# A helical minibinder against C1D

An aspartate stands out among the alanines and leucines of one helix in bovine nuclear nucleic acid-binding protein C1D, placing a negative charge beside a largely nonpolar surface. That surface was the target of a 70-residue minibinder. All structures and outcomes described here came from computation, and none reflects a measured affinity.

Target sequence: MAGEGINEDYPVEIHEYLSTFENSIGAVDEMLKTMMSVSRNELLQKLDPLEQAKVDLVSAYTLNSMFWVYLATQGVNPKEHPVKQELERIRVYMNRVKEITDKKKAGKLDRGAASRFVKNALWEPKPKNASKVANKGKSKN

Starting binder: DKAIKREAIRENRKSLRKLRRFLEKELKNIKESDDEDDEIKKQKIKDVEKMIKMVKELEEMLEEEEKELQ

The two are predicted to dock like this:
Amino acid sequence: MAGEGINEDYPVEIHEYLSTFENSIGAVDEMLKTMMSVSRNELLQKLDPLEQAKVDLVSAYTLNSMFWVYLATQGVNPKEHPVKQELERIRVYMNRVKEITDKKKAGKLDRGAASRFVKNALWEPKPKNASKVANKGKSKN
Amino acid sequence: DKAIKREAIRENRKSLRKLRRFLEKELKNIKESDDEDDEIKKQKIKDVEKMIKMVKELEEMLEEEEKELQ
């Protein structure tokens, strides 16, 4: 009985959030205050625009994830709330930024890394392994 | 690179605005609920209000980053 519901699709991290949600709010608040104590000019000078985008996306992902955990503590299924779409949208864009970063590295110099990446994609040709077509695409693989 | 960062800022602001709306709606529902104990209701309001503040602070930071791209 209990084993069936517990193992369904809930990661252990969500259970820990349910038990420590109020402490997690405080920790995230302190993290944001620390980030805001750094001069924005210093941040811009130390990070290129793609790295800045990654930091912002992670921060937005974290806040949406906290709302996800809040919904779970209230007995709402977060998978049925629009916050799921927001988390998916952020994750898609994080992947897009990563792909652009990887292409710039490959275009510059690292042909070995690009070749290795292509070989990995060819090594898993099964239909549900559509790594390059994670967004909607043509063939299903 | 600046075009990609600008697009990321727009997507994050869109998501945070929606999140703030979700939180504000939840806050209203909590305040209008009559079937919860006053202490539980007070704790929920405190938590949701803190989350709203955190979202607003990140929105302000992103707005400043967008101005720097101008």

The binder laid two helices across the site. Helix 1 ran from target Pro49 and Tyr93 toward Phe67 and Tyr70, and helix 2 returned past target Glu22, Ile25 and Met36 to end near the aspartate, Asp56. Each mutant was made from the best design so far and compared with it.

## The ends of the helices

M61Y replaced a methionine late in helix 2 that rested against target Arg40. Predicted binding improved, and the edit was kept. The tyrosine lay against target Met35, Met36 and Ser39 and formed a hydrogen bond with the serine. Methionine packs well against aromatic rings, which probably favored the broader side chain.

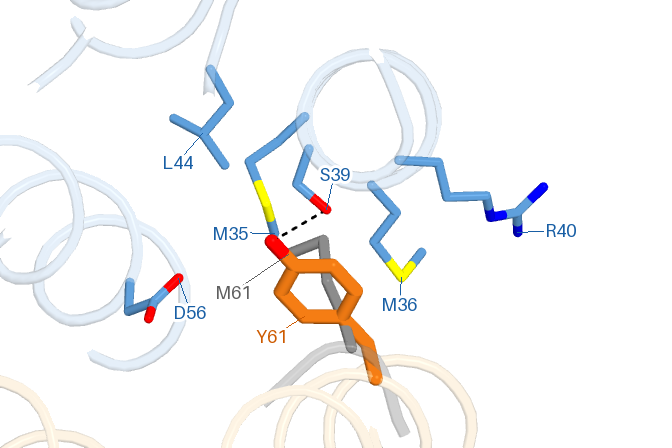
M61Y is shown with the old side chain in gray, the new one in orange, and target residues, including Met35, Met36, Ser39 and Arg40, in blue. Dashes in these pictures mark polar contacts in a single prediction; a bond that most other predictions lack is treated as absent in the text.

F22W enlarged a helix 1 ring that sat among target Phe67, His81, Pro82 and Val83. The predicted effect was slightly positive, and the tryptophan was carried forward. It retained those neighbors and also reached target Glu86, suggesting a modest benefit from covering more surface.

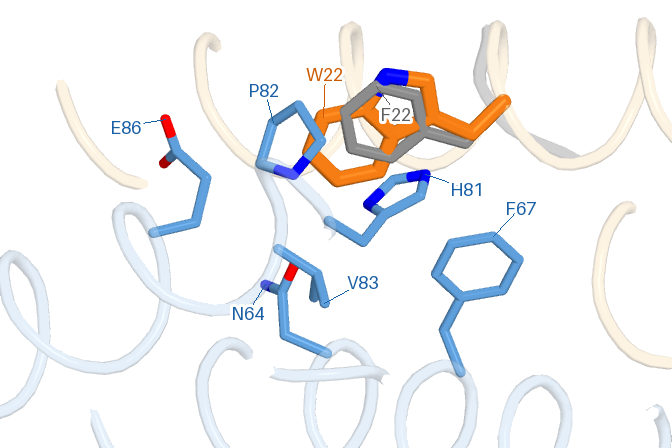
F22W is shown beside target Phe67, His81, Pro82, Val83 and Glu86.

## Around target Glu22 and Asp56

K18R/Q43L/D47I altered both helices. Binder Lys18 had formed a salt bridge with target Glu86, and Gln43 had touched target Leu18 and hydrogen-bonded to Glu22. Binder Asp47 had lain against target Phe21 and Ile25, close to the like charge of Glu22. Together the edits improved predicted binding, and all were kept. Arg18 preserved the salt bridge, Leu43 met target His15 and Leu18, and Ile47 met target Leu18, Phe21 and Glu22. Removing an acid from a nonpolar patch beside another acid was a plausible benefit, although no edit was tested alone.

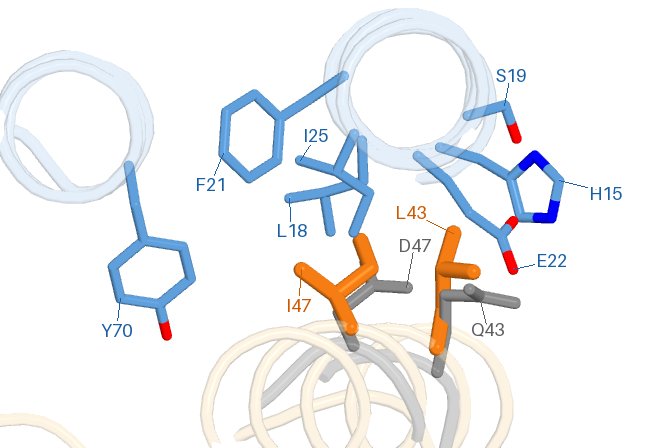
Q43L and D47I are shown with target His15, Leu18, Phe21, Glu22 and Ile25.

N12K changed an asparagine that hydrogen-bonded to the backbone of target Asp56 and touched Leu57 and Ala60. Predicted binding was greatly reduced, so Asn12 stayed. The lysine made a salt bridge with Asp56, but the backbone bond disappeared, as did the contacts between binder Glu7 and target Tyr93. The ion pair may not have repaid the cost of stripping water from a charged group within the interface.

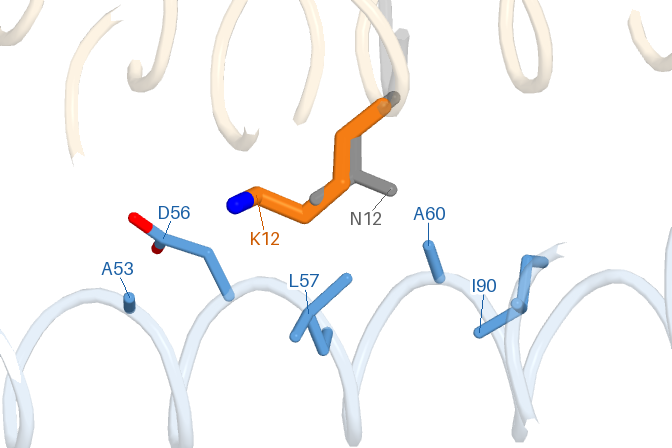
N12K is shown near target Asp56, Leu57 and Ala60.

I47L/M51F/E65N spanned helix 2. Ile47 had contacted target Leu18, Phe21 and Glu22; Met51 had reached target Phe21, Ile25, Met66 and Tyr70; and Glu65 had sat near target Asp56. The predicted effect was negative, and the mutant was discarded. Leu47 exchanged Phe21 for Ile25, Phe51 kept Met66 but shifted to target Leu63 and Phe67, and Asn65 touched target Leu43. Lost packing around Phe21 may have outweighed any relief of charge repulsion.

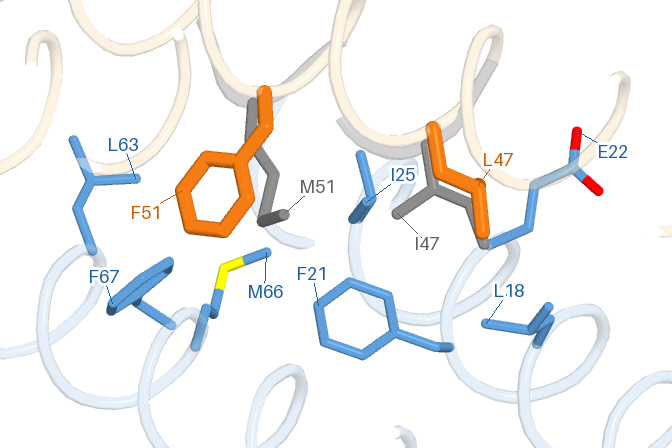
I47L and M51F are shown with target Leu18, Phe21, Ile25, Leu63, Met66 and Phe67.

## Aromatic and aliphatic contacts

W22F/V48I restored phenylalanine in place of the tryptophan that stretched from target Phe67 to Glu86, and enlarged a valine touching target Tyr70. Predicted binding was essentially unchanged, and neither edit was adopted. Phe22 no longer reached Glu86, while Ile48 still met Tyr70. The advantage of tryptophan was apparently small, or the second edit offset its loss.

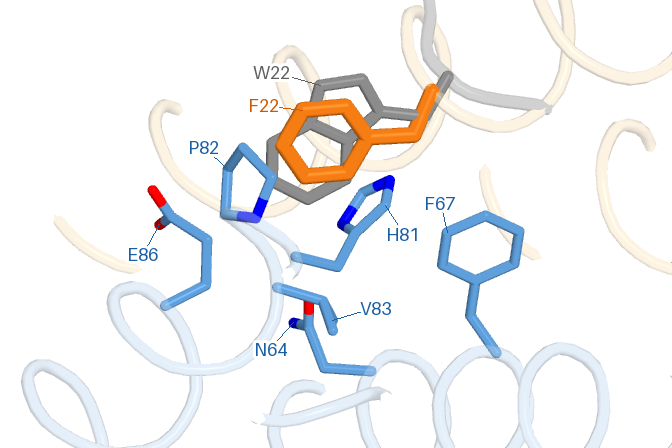
W22F is shown beside target Phe67, His81, Pro82, Val83 and Glu86.

In I40V/I47E, the first isoleucine had touched target Ile14 and His15, and the second target Leu18, Phe21 and Glu22. This pair slightly reduced predicted binding and was dropped. Val40 reached only Ile14, while Glu47 lay against target Leu18 and Ile25 and returned a negative charge to the vicinity of Glu22. The result fitted a preference against acids at position 47, though the smaller valine could also have contributed.

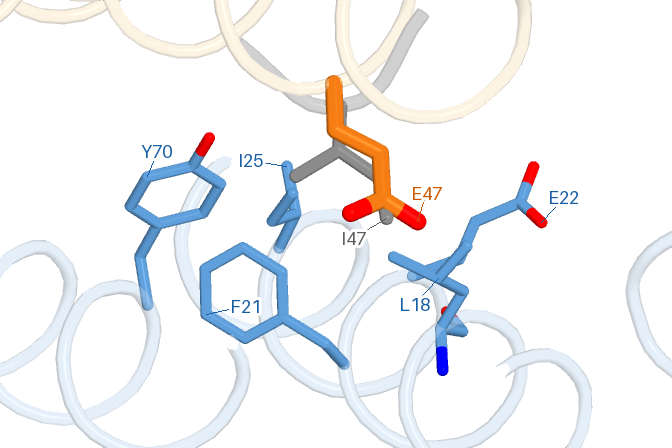
I47E is shown with target Leu18, Phe21, Glu22 and Ile25.

Y61W replaced the tyrosine that contacted target Met35, Met36 and Arg40 and hydrogen-bonded to Ser39. The predicted effect was neutral, and Tyr61 remained. Tryptophan still covered the methionines and serine, reached target Asp56, and hydrogen-bonded to the backbone of Met36. Either large ring with a hydrogen-bond donor seemed to suit this patch.

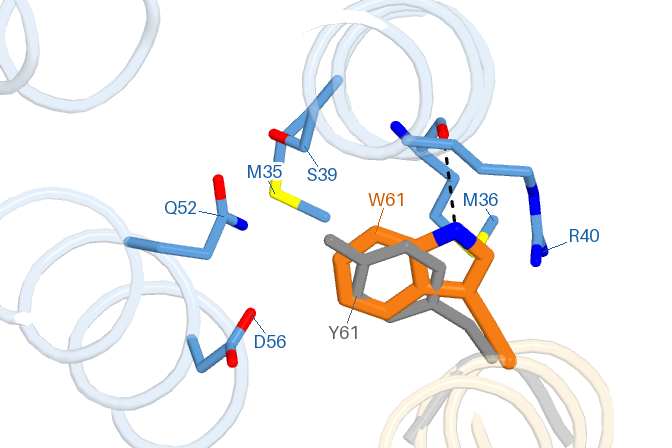
Y61W is shown near target Met35, Met36, Ser39 and Asp56.

## Along helix 1

I9N made a polar residue of an isoleucine that only grazed target Asp56. Predicted binding stayed about the same, and the edit was not retained. The asparagine found no lasting partner on the target, as might be expected at the margin of the interface.

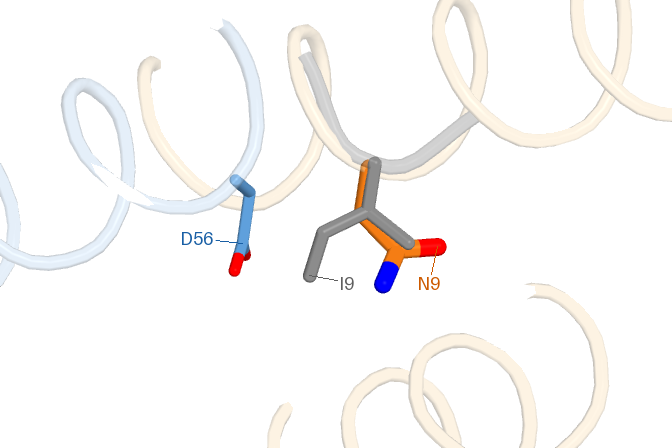
I9N is shown with target Asp56.

E7M/R18H/L19F changed residues spread along the helix. Glu7 had hydrogen-bonded to target Tyr93 and paired with Arg96, binder Arg18 had paired with target Glu86, and Leu19 had nestled against target Leu63, Asn64 and Phe67. The predicted effect was strongly negative, and the mutant was set aside. Met7 merely brushed Tyr93, and His18 offered Glu86 a hydrogen bond in place of a salt bridge. Phe19 kept the leucine's neighbors, but binder Ser15 lost its hydrogen bond to Asn64. Missing ion pairs, crowding by the ring, or both could have been responsible.

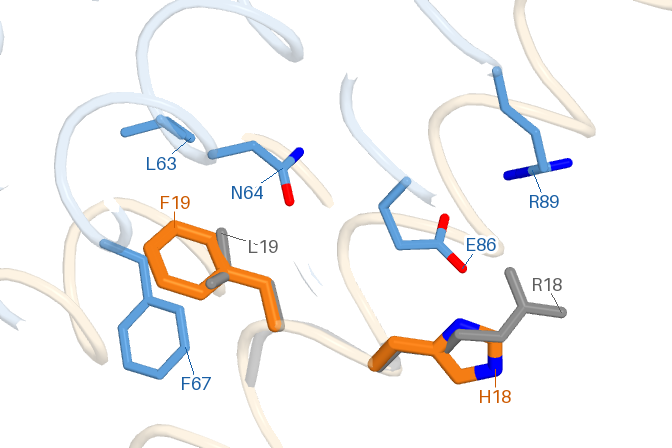
R18H and L19F are shown with target Leu63, Asn64, Phe67, Glu86 and Arg89.

## Around target His15 and Ser59

L43N replaced the binder leucine lying on target His15 and Leu18. It left predicted binding about unchanged, and the leucine was retained. Asparagine made only glancing contact with those residues, which suggested that packing at position 43 contributed little.

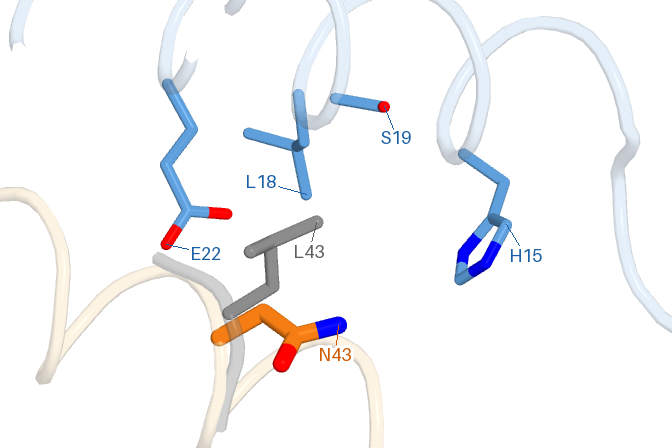
L43N is shown near target His15, Leu18, Ser19 and Glu22.

A8V/L58K enlarged an alanine touching target Leu57 and put a charge where leucine had met target Ser59 and Leu63. Predicted binding improved slightly, making this the best design so far. Val8 added contact with target Ala53. Lys58 kept the leucine's neighbors, reached target Met36, hydrogen-bonded to Ser59 and formed a salt bridge with Asp56. Its hydrocarbon stem may have stood in for leucine while its amine found polar partners, but the contributions of the two edits were not separated.

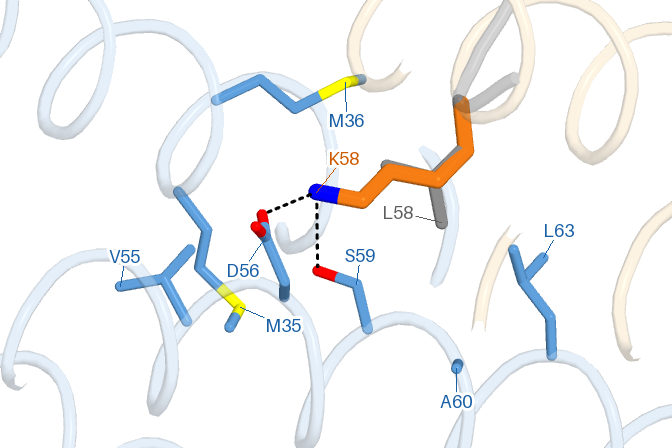
L58K is shown with target Met36, Asp56, Ser59 and Leu63.

L43P put proline in place of the binder leucine that still touched target His15 and Leu18. No appreciable change in predicted binding followed, and the edit was not kept. Proline scarcely reached Leu18, and binder Ile40 lost contact with target Ile14 and His15. Proline usually disturbs helices, so its location early in helix 2 may have helped make it tolerable.

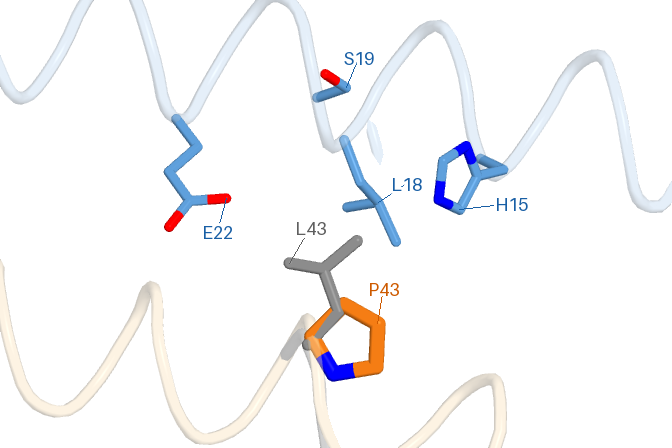
L43P is shown beside target His15, Leu18, Ser19 and Glu22.

N12L/K50Q removed the asparagine that touched target Ala60 and bonded to the Asp56 backbone, together with a lysine paired with target Asp29. The net predicted effect was neutral, and neither edit went forward. Leu12 fitted against target Asp56, Leu57, Ala60 and Ile90, while Gln50 touched target Ile25. Added nonpolar contact may have balanced the lost polar bonds. The backbone bond thus appeared replaceable, hinting that the earlier penalty at position 12 arose from lysine's charge or length.

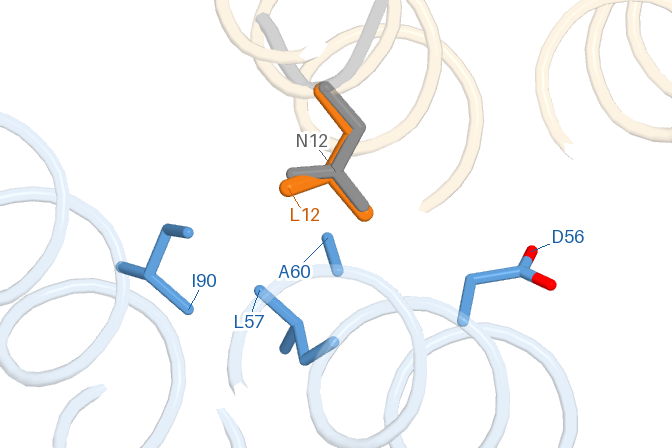
N12L is shown with target Asp56, Leu57, Ala60 and Ile90.

## The connecting loop and the helical faces

D37H changed an aspartate in the binder's loop that had no persistent contact with the target. A slight improvement in predicted binding resulted, and the histidine was kept. It lay against Asp9, Tyr10 and Pro11 in a target loop and hydrogen-bonded to the Asp9 backbone. This extension of the interface probably helped, even though binder Asp1 lost its salt bridge with target Lys104.

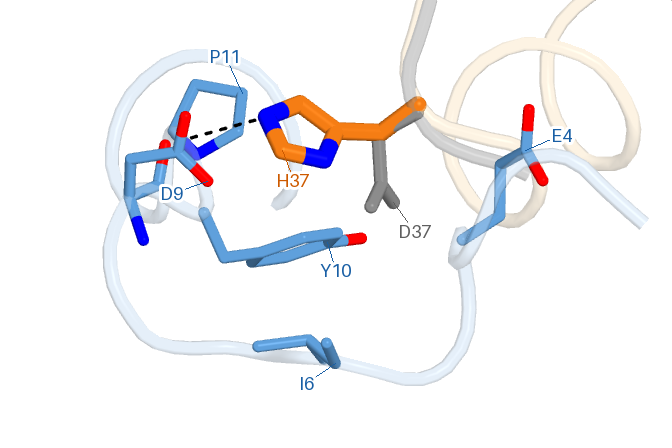
D37H is shown near target Asp9, Tyr10 and Pro11.

L19W/L43Q/Y61I involved separate patches. Binder Leu19 had contacted target Leu63, Asn64 and Phe67; binder Leu43 had touched target His15 and Leu18; and Tyr61 had covered target Met36, Ser39 and Arg40. Predicted binding was sharply reduced, and the edits were rejected. Trp19 hydrogen-bonded to Asn64 but left Leu63 for target His81 and Val83. Gln43 hydrogen-bonded to target His15 and Ser19, and Ile61 retained only Met36. Given the tolerance at position 43, the likelier causes were extra bulk at 19 and loss of the ring at 61.

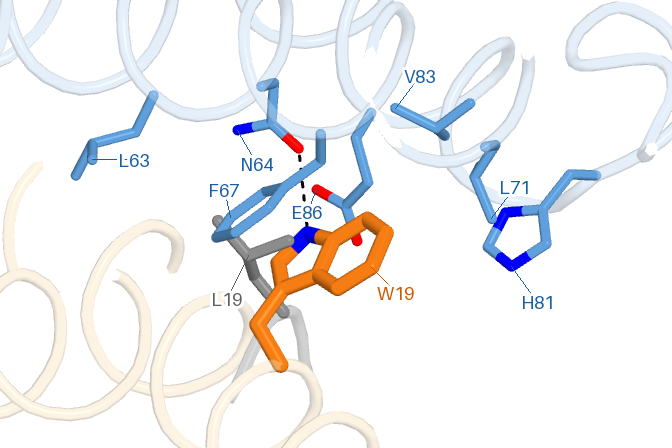
L19W is shown with target Leu63, Asn64, Phe67, His81 and Val83.

## The whole interface

The best design overall carried A8V/K18R/F22W/D37H/Q43L/D47I/L58K/M61Y. Its predicted binding was greatly improved over the start, and its interface was modelled with confidence.

Final binder: DKAIKREVIRENRKSLRRLRRWLEKELKNIKESDDEHDEIKKLKIKIVEKMIKMVKEKEEYLEEEEKELQ

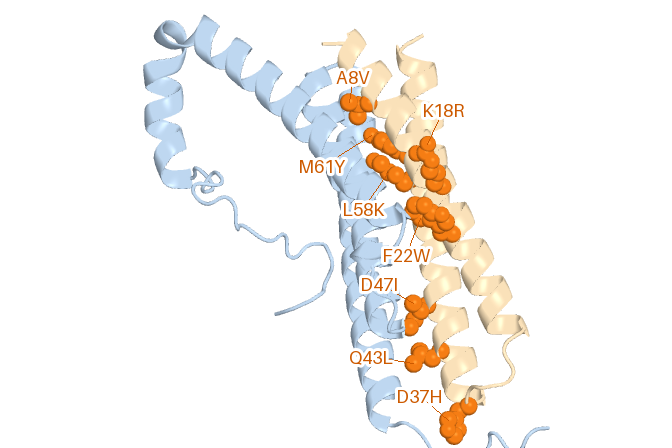
The final complex is shown with the target in pale blue, the binder in pale orange, and side chains that differ from the start as orange spheres.

The predictions favored a nonpolar center, with binder Leu19, Ile47 and Met51 covering the surface formed by target Phe21, Leu63, Met66, Phe67 and Tyr70. Rings suited the ends of the site. The clearest single gain came from tyrosine at binder position 61, beside target Met36 and Ser39, where tryptophan served about equally well. Smaller gains came from binder Trp22 near target His81 and from binder His37 on the target's Asp9 loop.

Around this center, the favored designs paired binder Glu7 with target Arg96 and binder Arg18 with target Glu86. Binder Lys58 reached target Asp56, accompanied by a valine at position 8. Support for these choices, as for the nonpolar center, came from combined edits. Binder positions 9 and 43 appeared permissive, and position 12 accommodated an uncharged asparagine or leucine.

The predictions argued against lysine at binder position 12, despite its salt bridge. Less directly, they disfavored an acid at 47, aromatic bulk at 19 or 51, a smaller aliphatic residue at 61, and giving up the ion pairs along helix 1.